Client: The target is an AraC-type arabinose-binding/dimerisation domain-containing protein from Novosphingobium.

Target sequence: MTRTAVCIYAEADGGSRLVNLAIPLTRKVIAEDGTAHWEGIAPASIWGIASGDPNHATDWHPCGMAGLSITLEGEWEIEATDGTRRRLGPGDVLVMLDTTGTGHRSWPGGESRCLTMGVGFGEGVEDQMRALLAETLAAR

Starting minibinder: MKKMTLNINGKKEELEVTKDINILGVYFAEGDGFVLILQKGDKRLRAFFPNKELFIEFFKELAKQ

A model of the two together, with the target as the first chain:
């Protein structure tokens, strides 16, 4: 069982790239009524909600902390240094691992404000995500 | 006052969405769902959101507080 997230990561040359990650959902949770669901890795150190100006782009920067961005409202685009772009909307998950290099840039995808939730990776979670990324890249 | 019916610690319960809630963790769940680990008062709660709409509704309501 997996769930797809978009990942922005740094290359050794200082550039950045976008890739899909298949996040493993390895924990089965069973409710009292017998219903079940699968769940995966829990990032847990710092969280916040941020609002983006719909008419203002963000210039090239690396992420300050490895973590997740989850879009709650609106749409936006992220661009890696190779010129590729991904559009993110409500419910979409971005894994941010470009902690070095030039990083990414972004802009709102419409006229409405964009609302995102950011979650910093807790101890050991960044290493787990980087291992998953390495595995994903090796299989290309 | 907003109450949301959710799977809390494996049981169908109502959660009152109030400003004293703190988010301790976020898990990916199958489909477009999520699990939140919440602190509300002295209690730690595991809240399952089976879809993105319910997850987004929770944060929009929390932001109103």
């Amino acid at each position: 069982m997996t769930r797809t997230a978009v990942c922005i990561y740094a290359e050794a040359d200082g550039g950045s790239r976008l890739v899909n990650l298949a996040i493993p959902l390895t924990r089965k949770v069973i409710a009292e009524d017998g219903t079940a669901h699968w769940e995966g890795i829990a990032p847990a150190s710092i969280w916040g909600i941020a609002s983006g100006d719909p008419n203002h782009a963000t210039d090239w920067h690396p992420c300050g902390m490895a973590g997740l961005s989850i879009t709650l409202e609106g749409e936006w685009e992220i661009e890696a240094t190779d010129g590729t772009r991904r559009r993110l909307g409500p419910g979409d998950v971005l894994v941010m691992l470009d902690t070095t290099g030039t990083g990414h840039r972004s802009w709102p995808g419409g006229e409405s404000r964009c609302l995102t939730m950011g979650v910093g990776f807790g101890e050991g979670v960044e290493d787990q995500m980087r291992a998953l990324l390495a595995e994903t890249l090796a299989a290309r | 006052m907003k109450k949301m019916t959710l799977n809390i610690n494996g049981k169908k319960e109502e959660l009152e969405v109030t400003k004293d809630i703190n988010i301790l963790g976020v898990y990916f769940a199958e489909g477009d769902g999520f699990v939140l680990i919440l602190q509300k008062g002295d209690k730690r709660l595991r809240a399952f959101f089976p879809n993105k709409e319910l997850f987004i509704e929770f944060f929009k309501e929390l932001a109103k507080q």

Consultant: All structures and outcomes here are computed predictions about the interface, and none has been measured in an experiment.

Client: The first trial is I23N, in the binder's third strand. What happens?

Consultant: Predicted binding is about the same, so the starting design remains the parent. Like the isoleucine, Asn23 rests against target Trp47 and makes a backbone hydrogen bond to it. Keeping both interactions may be why a polar side chain is tolerated.

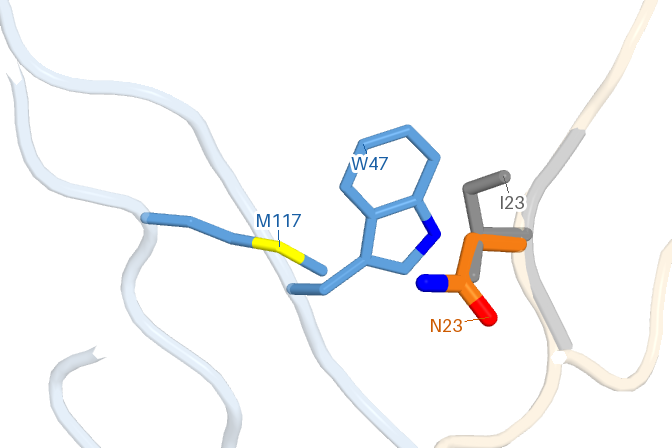
I23N beside target Trp47 and Met117, with the old side chain gray, the new one orange and target residues blue. Each close-up shows one of several predicted models, with close polar atoms joined by dashes; some don't hold up in repeat predictions, and the text doesn't count them.

Client: What about A29V, further along that strand?

Consultant: It is superior by the score and becomes the parent. Val29 keeps the backbone hydrogen bond to target Arg3 and also reaches His37. Binder Leu24 and Val26 gain backbone bonds with target Ala44 and Ala42, though binder Ile23 loses its bond to Trp47. Valine suits strands, so it may improve both packing and strand pairing.

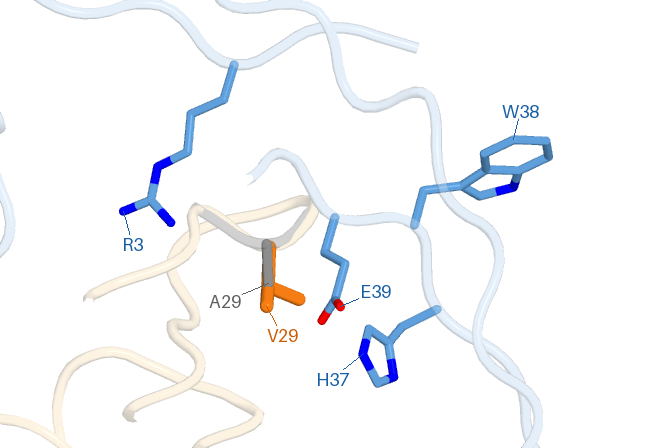
A29V with target Arg3, His37, Trp38 and Glu39.

Client: How does D32S, in the following loop, fare?

Consultant: It is level with the parent and is not kept. Either residue bonds to target Arg3 through the backbone, which suggests that the aspartate's charge adds little.

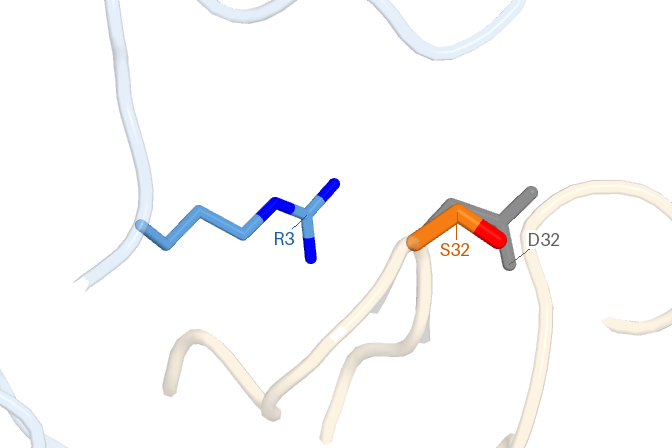
D32S near target Arg3.

Client: And F48H, in the fifth strand?

Consultant: Predicted binding hardly moves, and Phe48 stays. Histidine lies against target His37 as phenylalanine does, so a smaller, more polar ring seems to serve equally well.

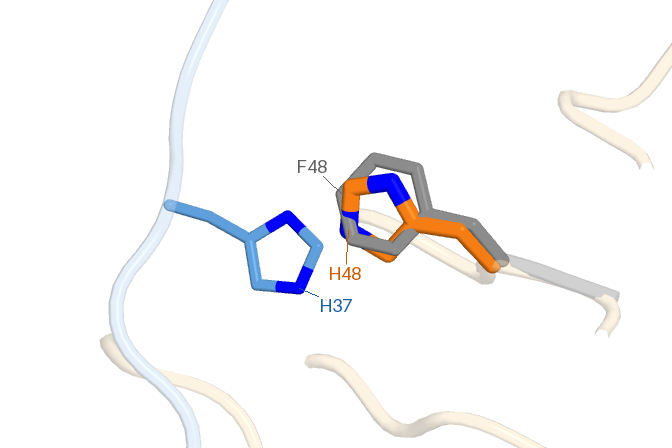
F48H beside target His37.

Client: K60E reverses a charge on the binder's helix. What follows?

Consultant: Predicted binding is weaker, so Lys60 stays. The lysine lies against target Glu73 and forms a salt bridge with it, whereas glutamate makes no lasting contact with the target. Replacing an attraction with a pair of like charges probably explains the loss.

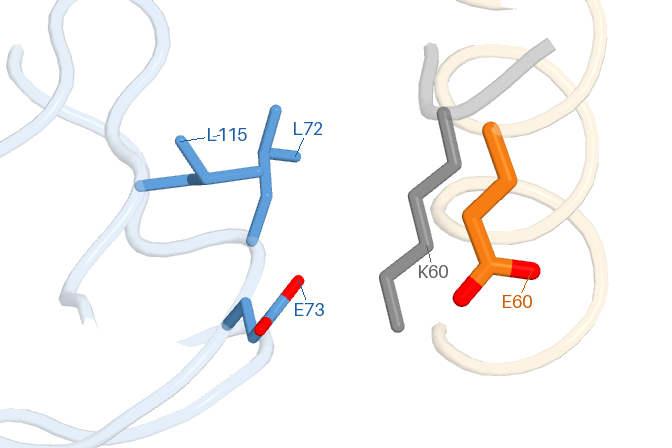
K60E with target Leu72, Glu73 and Leu115.

Client: What does F34D do in the fourth strand?

Consultant: This mutation is inferior by the score and is dropped. Phe34 sits against target Arg3, Ile70 and Val93. Aspartate exchanges that packing for a salt bridge with Arg3, and binder Val29 loses its backbone bond to the same arginine. The charge pair apparently cannot compensate for uncovering a hydrophobic patch.

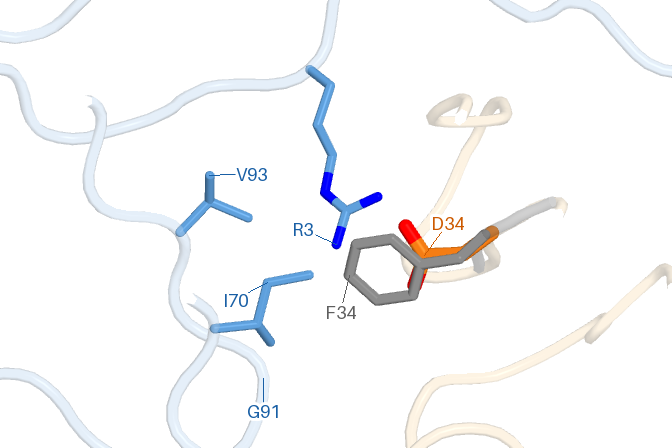
F34D with target Arg3, Ile70, Gly91 and Val93.

Client: Back in the third strand, how does Y27W compare?

Consultant: The score is essentially unchanged, and the parent keeps Tyr27. Tyrosine touches target Glu39 and Ile41, while tryptophan covers Gly40, Ile41 and Ala42. The larger ring shifts the contact along the target chain without evident benefit.

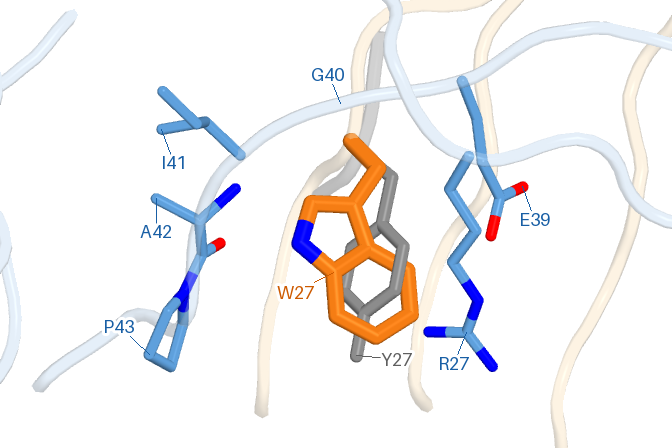
Y27W with target Arg27 and the stretch from Glu39 to Pro43.

Client: And N22T, in the same strand?

Consultant: It makes no appreciable difference to predicted binding, so Asn22 stays. Asparagine hydrogen-bonds to target Trp47, and threonine leans against that residue instead. The two interactions appear to be of similar value.

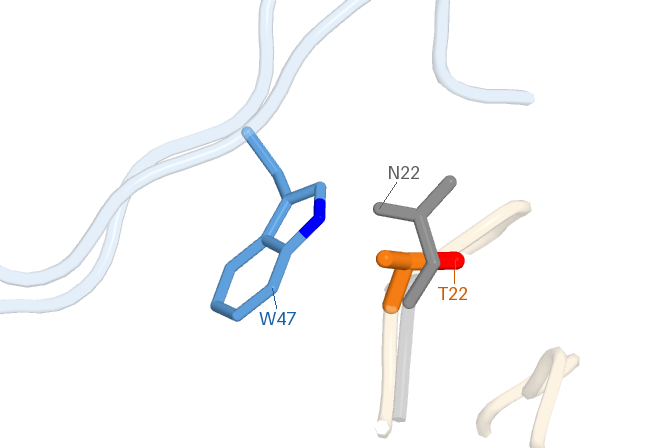
N22T beside target Trp47.

Client: What comes of F55Q, on the helix?

Consultant: Predicted binding is far weaker, and the mutation is discarded. Phe55 presses against target Ile70 and Leu72, but glutamine finds no stable contact. Binder Phe59 also loses touch with target Ile49. A polar amide is probably a poor match for this hydrophobic surface, and losing the ring may unsettle neighbouring packing.

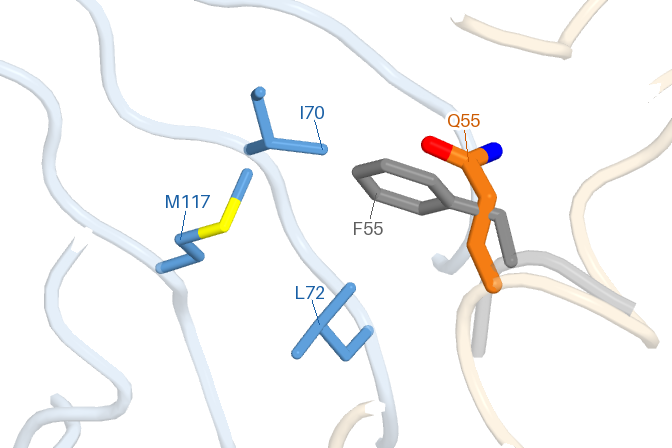
F55Q with target Ile70, Leu72 and Met117.

Client: How about N7I, in the first strand?

Consultant: It roughly ties with the parent and is not carried forward. Asn7 only grazes target Ala31, while isoleucine makes fuller contact. However, binder Leu24 and Val26 lose their backbone bonds with target Ala44 and Ala42, which may offset the gain.

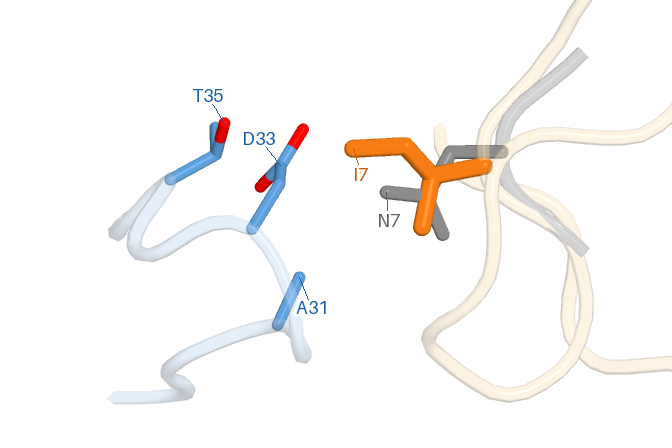
N7I with target Ala31, Asp33 and Thr35.

Client: F48M puts a flexible side chain in the fifth strand. What is the result?

Consultant: Predicted binding is comparable, and Phe48 again stays. Methionine also rests on target His37, which binder Glu30 now touches as well. With phenylalanine, histidine and methionine faring alike, this contact does not seem to require a ring.

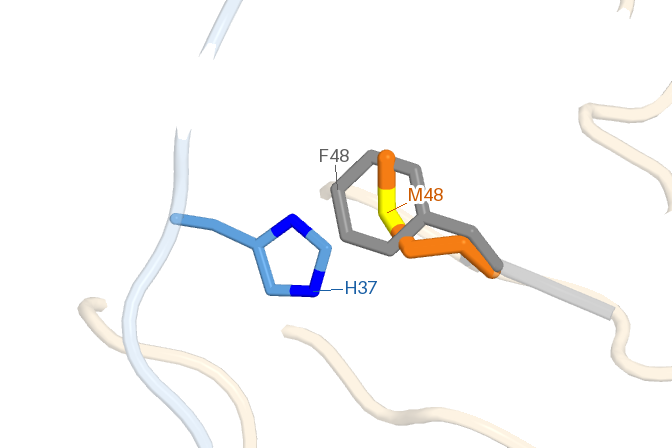
F48M beside target His37.

Client: What does F28Y do in the third strand?

Consultant: It is inferior by the score, so the parent stands. Both rings contact target Ile23, Leu68 and Val93, and the backbone bond with Gly40 persists. The contacts therefore do not explain the result. One possibility is that placing a hydroxyl among hydrophobic side chains is costly.

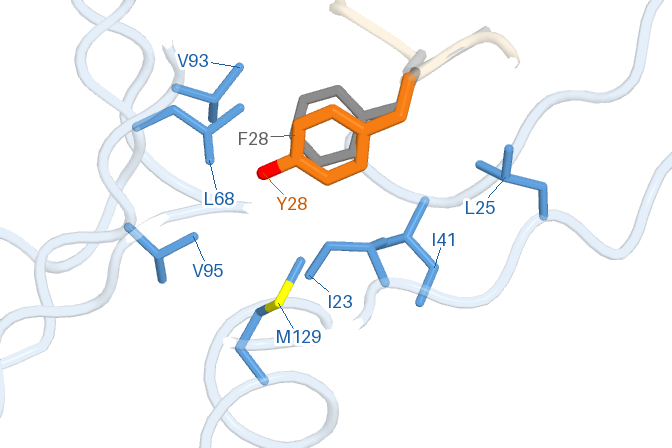
F28Y among target residues including Ile23, Leu25, Leu68 and Val93.

Client: And F28L, at the same position?

Consultant: Predicted binding is stronger, and F28L joins A29V in the parent. Leu28 keeps the contacts with target Ile23 and Val93 and the backbone bond with Gly40, while giving up Leu68 and picking up Arg3. A smaller, branched side chain that is still nonpolar may fit this spot more comfortably.

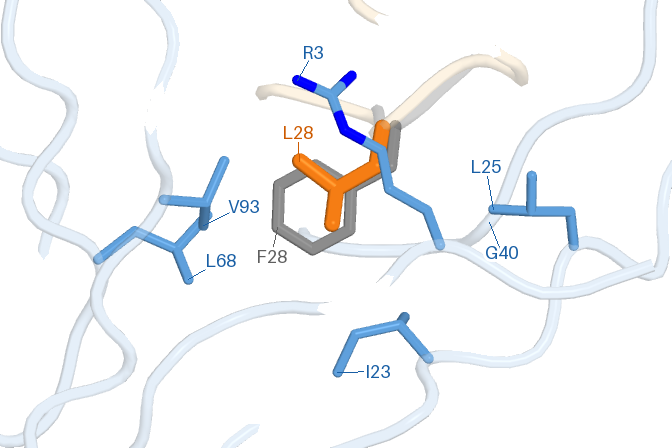
F28L with target Arg3, Ile23, Leu25, Gly40, Leu68 and Val93.

Client: Returning to the helix, how does F55M fare?

Consultant: The design is inferior by the score, and Phe55 is retained. Methionine only brushes target Ile70 and Leu72, where phenylalanine sits firmly. Binder Glu30 gains a hydrogen bond to the backbone of target Trp38, evidently without making up the difference. Together with F55Q, this suggests that the ring's bulk and shape matter as well as its hydrophobicity.

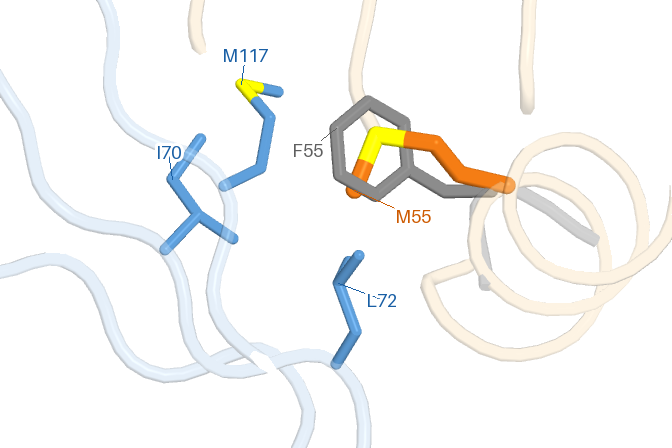
F55M with target Ile70, Leu72 and Met117.

Client: What about F59A, a turn further along the helix?

Consultant: This one is superior by the score and is added to the parent. Phe59 contacts target Ile49, Leu72 and Met117, while alanine reaches only Leu72. Other residues take over, with binder Ile23 meeting target Met117 and binder Ala63 meeting target Ile49. Removing the ring may let the surrounding surfaces settle closer together.

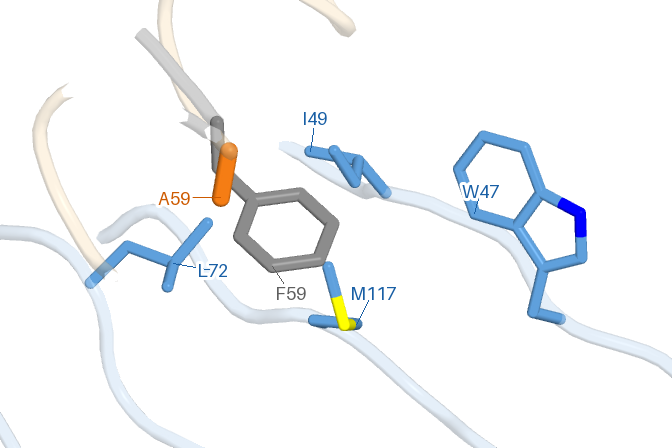
F59A with target Trp47, Ile49, Leu72 and Met117.

Client: How does I56Q, also on the helix, turn out?

Consultant: It gives weaker predicted binding, so Ile56 stays. Isoleucine lies against target Leu72 and Pro90. Glutamine still touches Leu72 and hydrogen-bonds to its backbone, but loses Pro90, and binder Lys60 no longer packs against target Glu73. The new bond seems to be worth less than the lost packing.

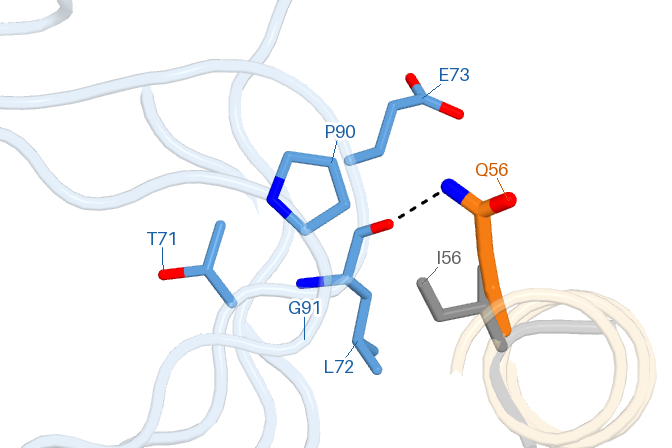
I56Q with target Thr71, Leu72, Glu73, Pro90 and Gly91.

Client: And L28Q, in the third strand?

Consultant: By the score it is inferior, and Leu28 remains. Glutamine preserves the backbone bond with target Gly40 and the contacts with Arg3 and Val93, but loses target Ile23. As with tyrosine, a polar group appears to suit this hydrophobic site poorly.

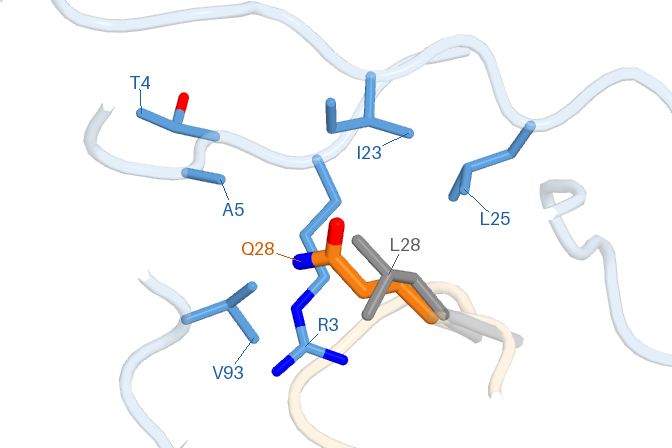
L28Q among target residues including Arg3, Ile23, Leu25 and Val93.

Client: Which design is best overall?

Consultant: The one carrying A29V, F28L and F59A. It is far superior to the starting design by the score, and its interface is predicted with confidence.

Final sequence: MKKMTLNINGKKEELEVTKDINILGVYLVEGDGFVLILQKGDKRLRAFFPNKELFIEFAKELAKQ

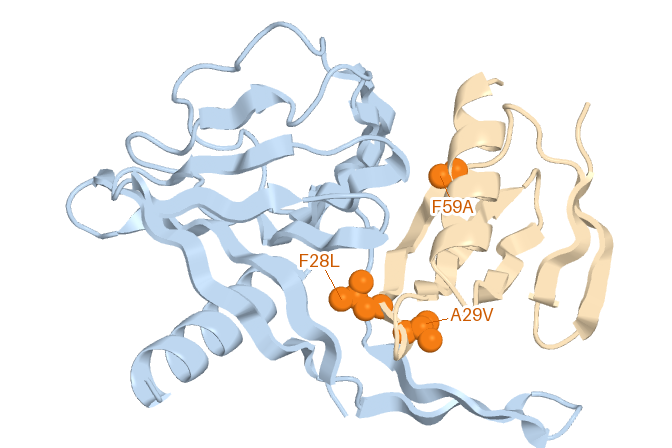
The final complex, with the target pale blue, the binder pale orange and the side chains changed by F28L, A29V and F59A as orange spheres.

Client: What does this target want from a binder?

Consultant: The predictions favor a strand that pairs with the target's backbone, supported by well-fitted hydrophobic side chains. Binder Leu24, Val26, Leu28 and Glu30 make backbone bonds with target Ala44, Ala42, Gly40 and Trp38, respectively. Valine is preferred to alanine at binder position 29, beside target His37. At position 28, facing target Ile23 and Val93, leucine is the best of the residues tried, while binder Phe34 covers target Ile70 and Val93.

On the helix, they favor Phe55, Ile56 and a small Ala59 around target Leu72, with Lys60 pairing with target Glu73. Size has to be judged site by site, since the ring is preferred at binder position 55 but is better removed at 59. Binder positions 7, 22, 23, 27, 32 and 48 tolerate the substitutions tried without gaining from them.

The predictions argue against methionine at binder position 55, a negative charge at 60, and polar groups at 28, 34, 55 or 56, even where those add a hydrogen bond or salt bridge.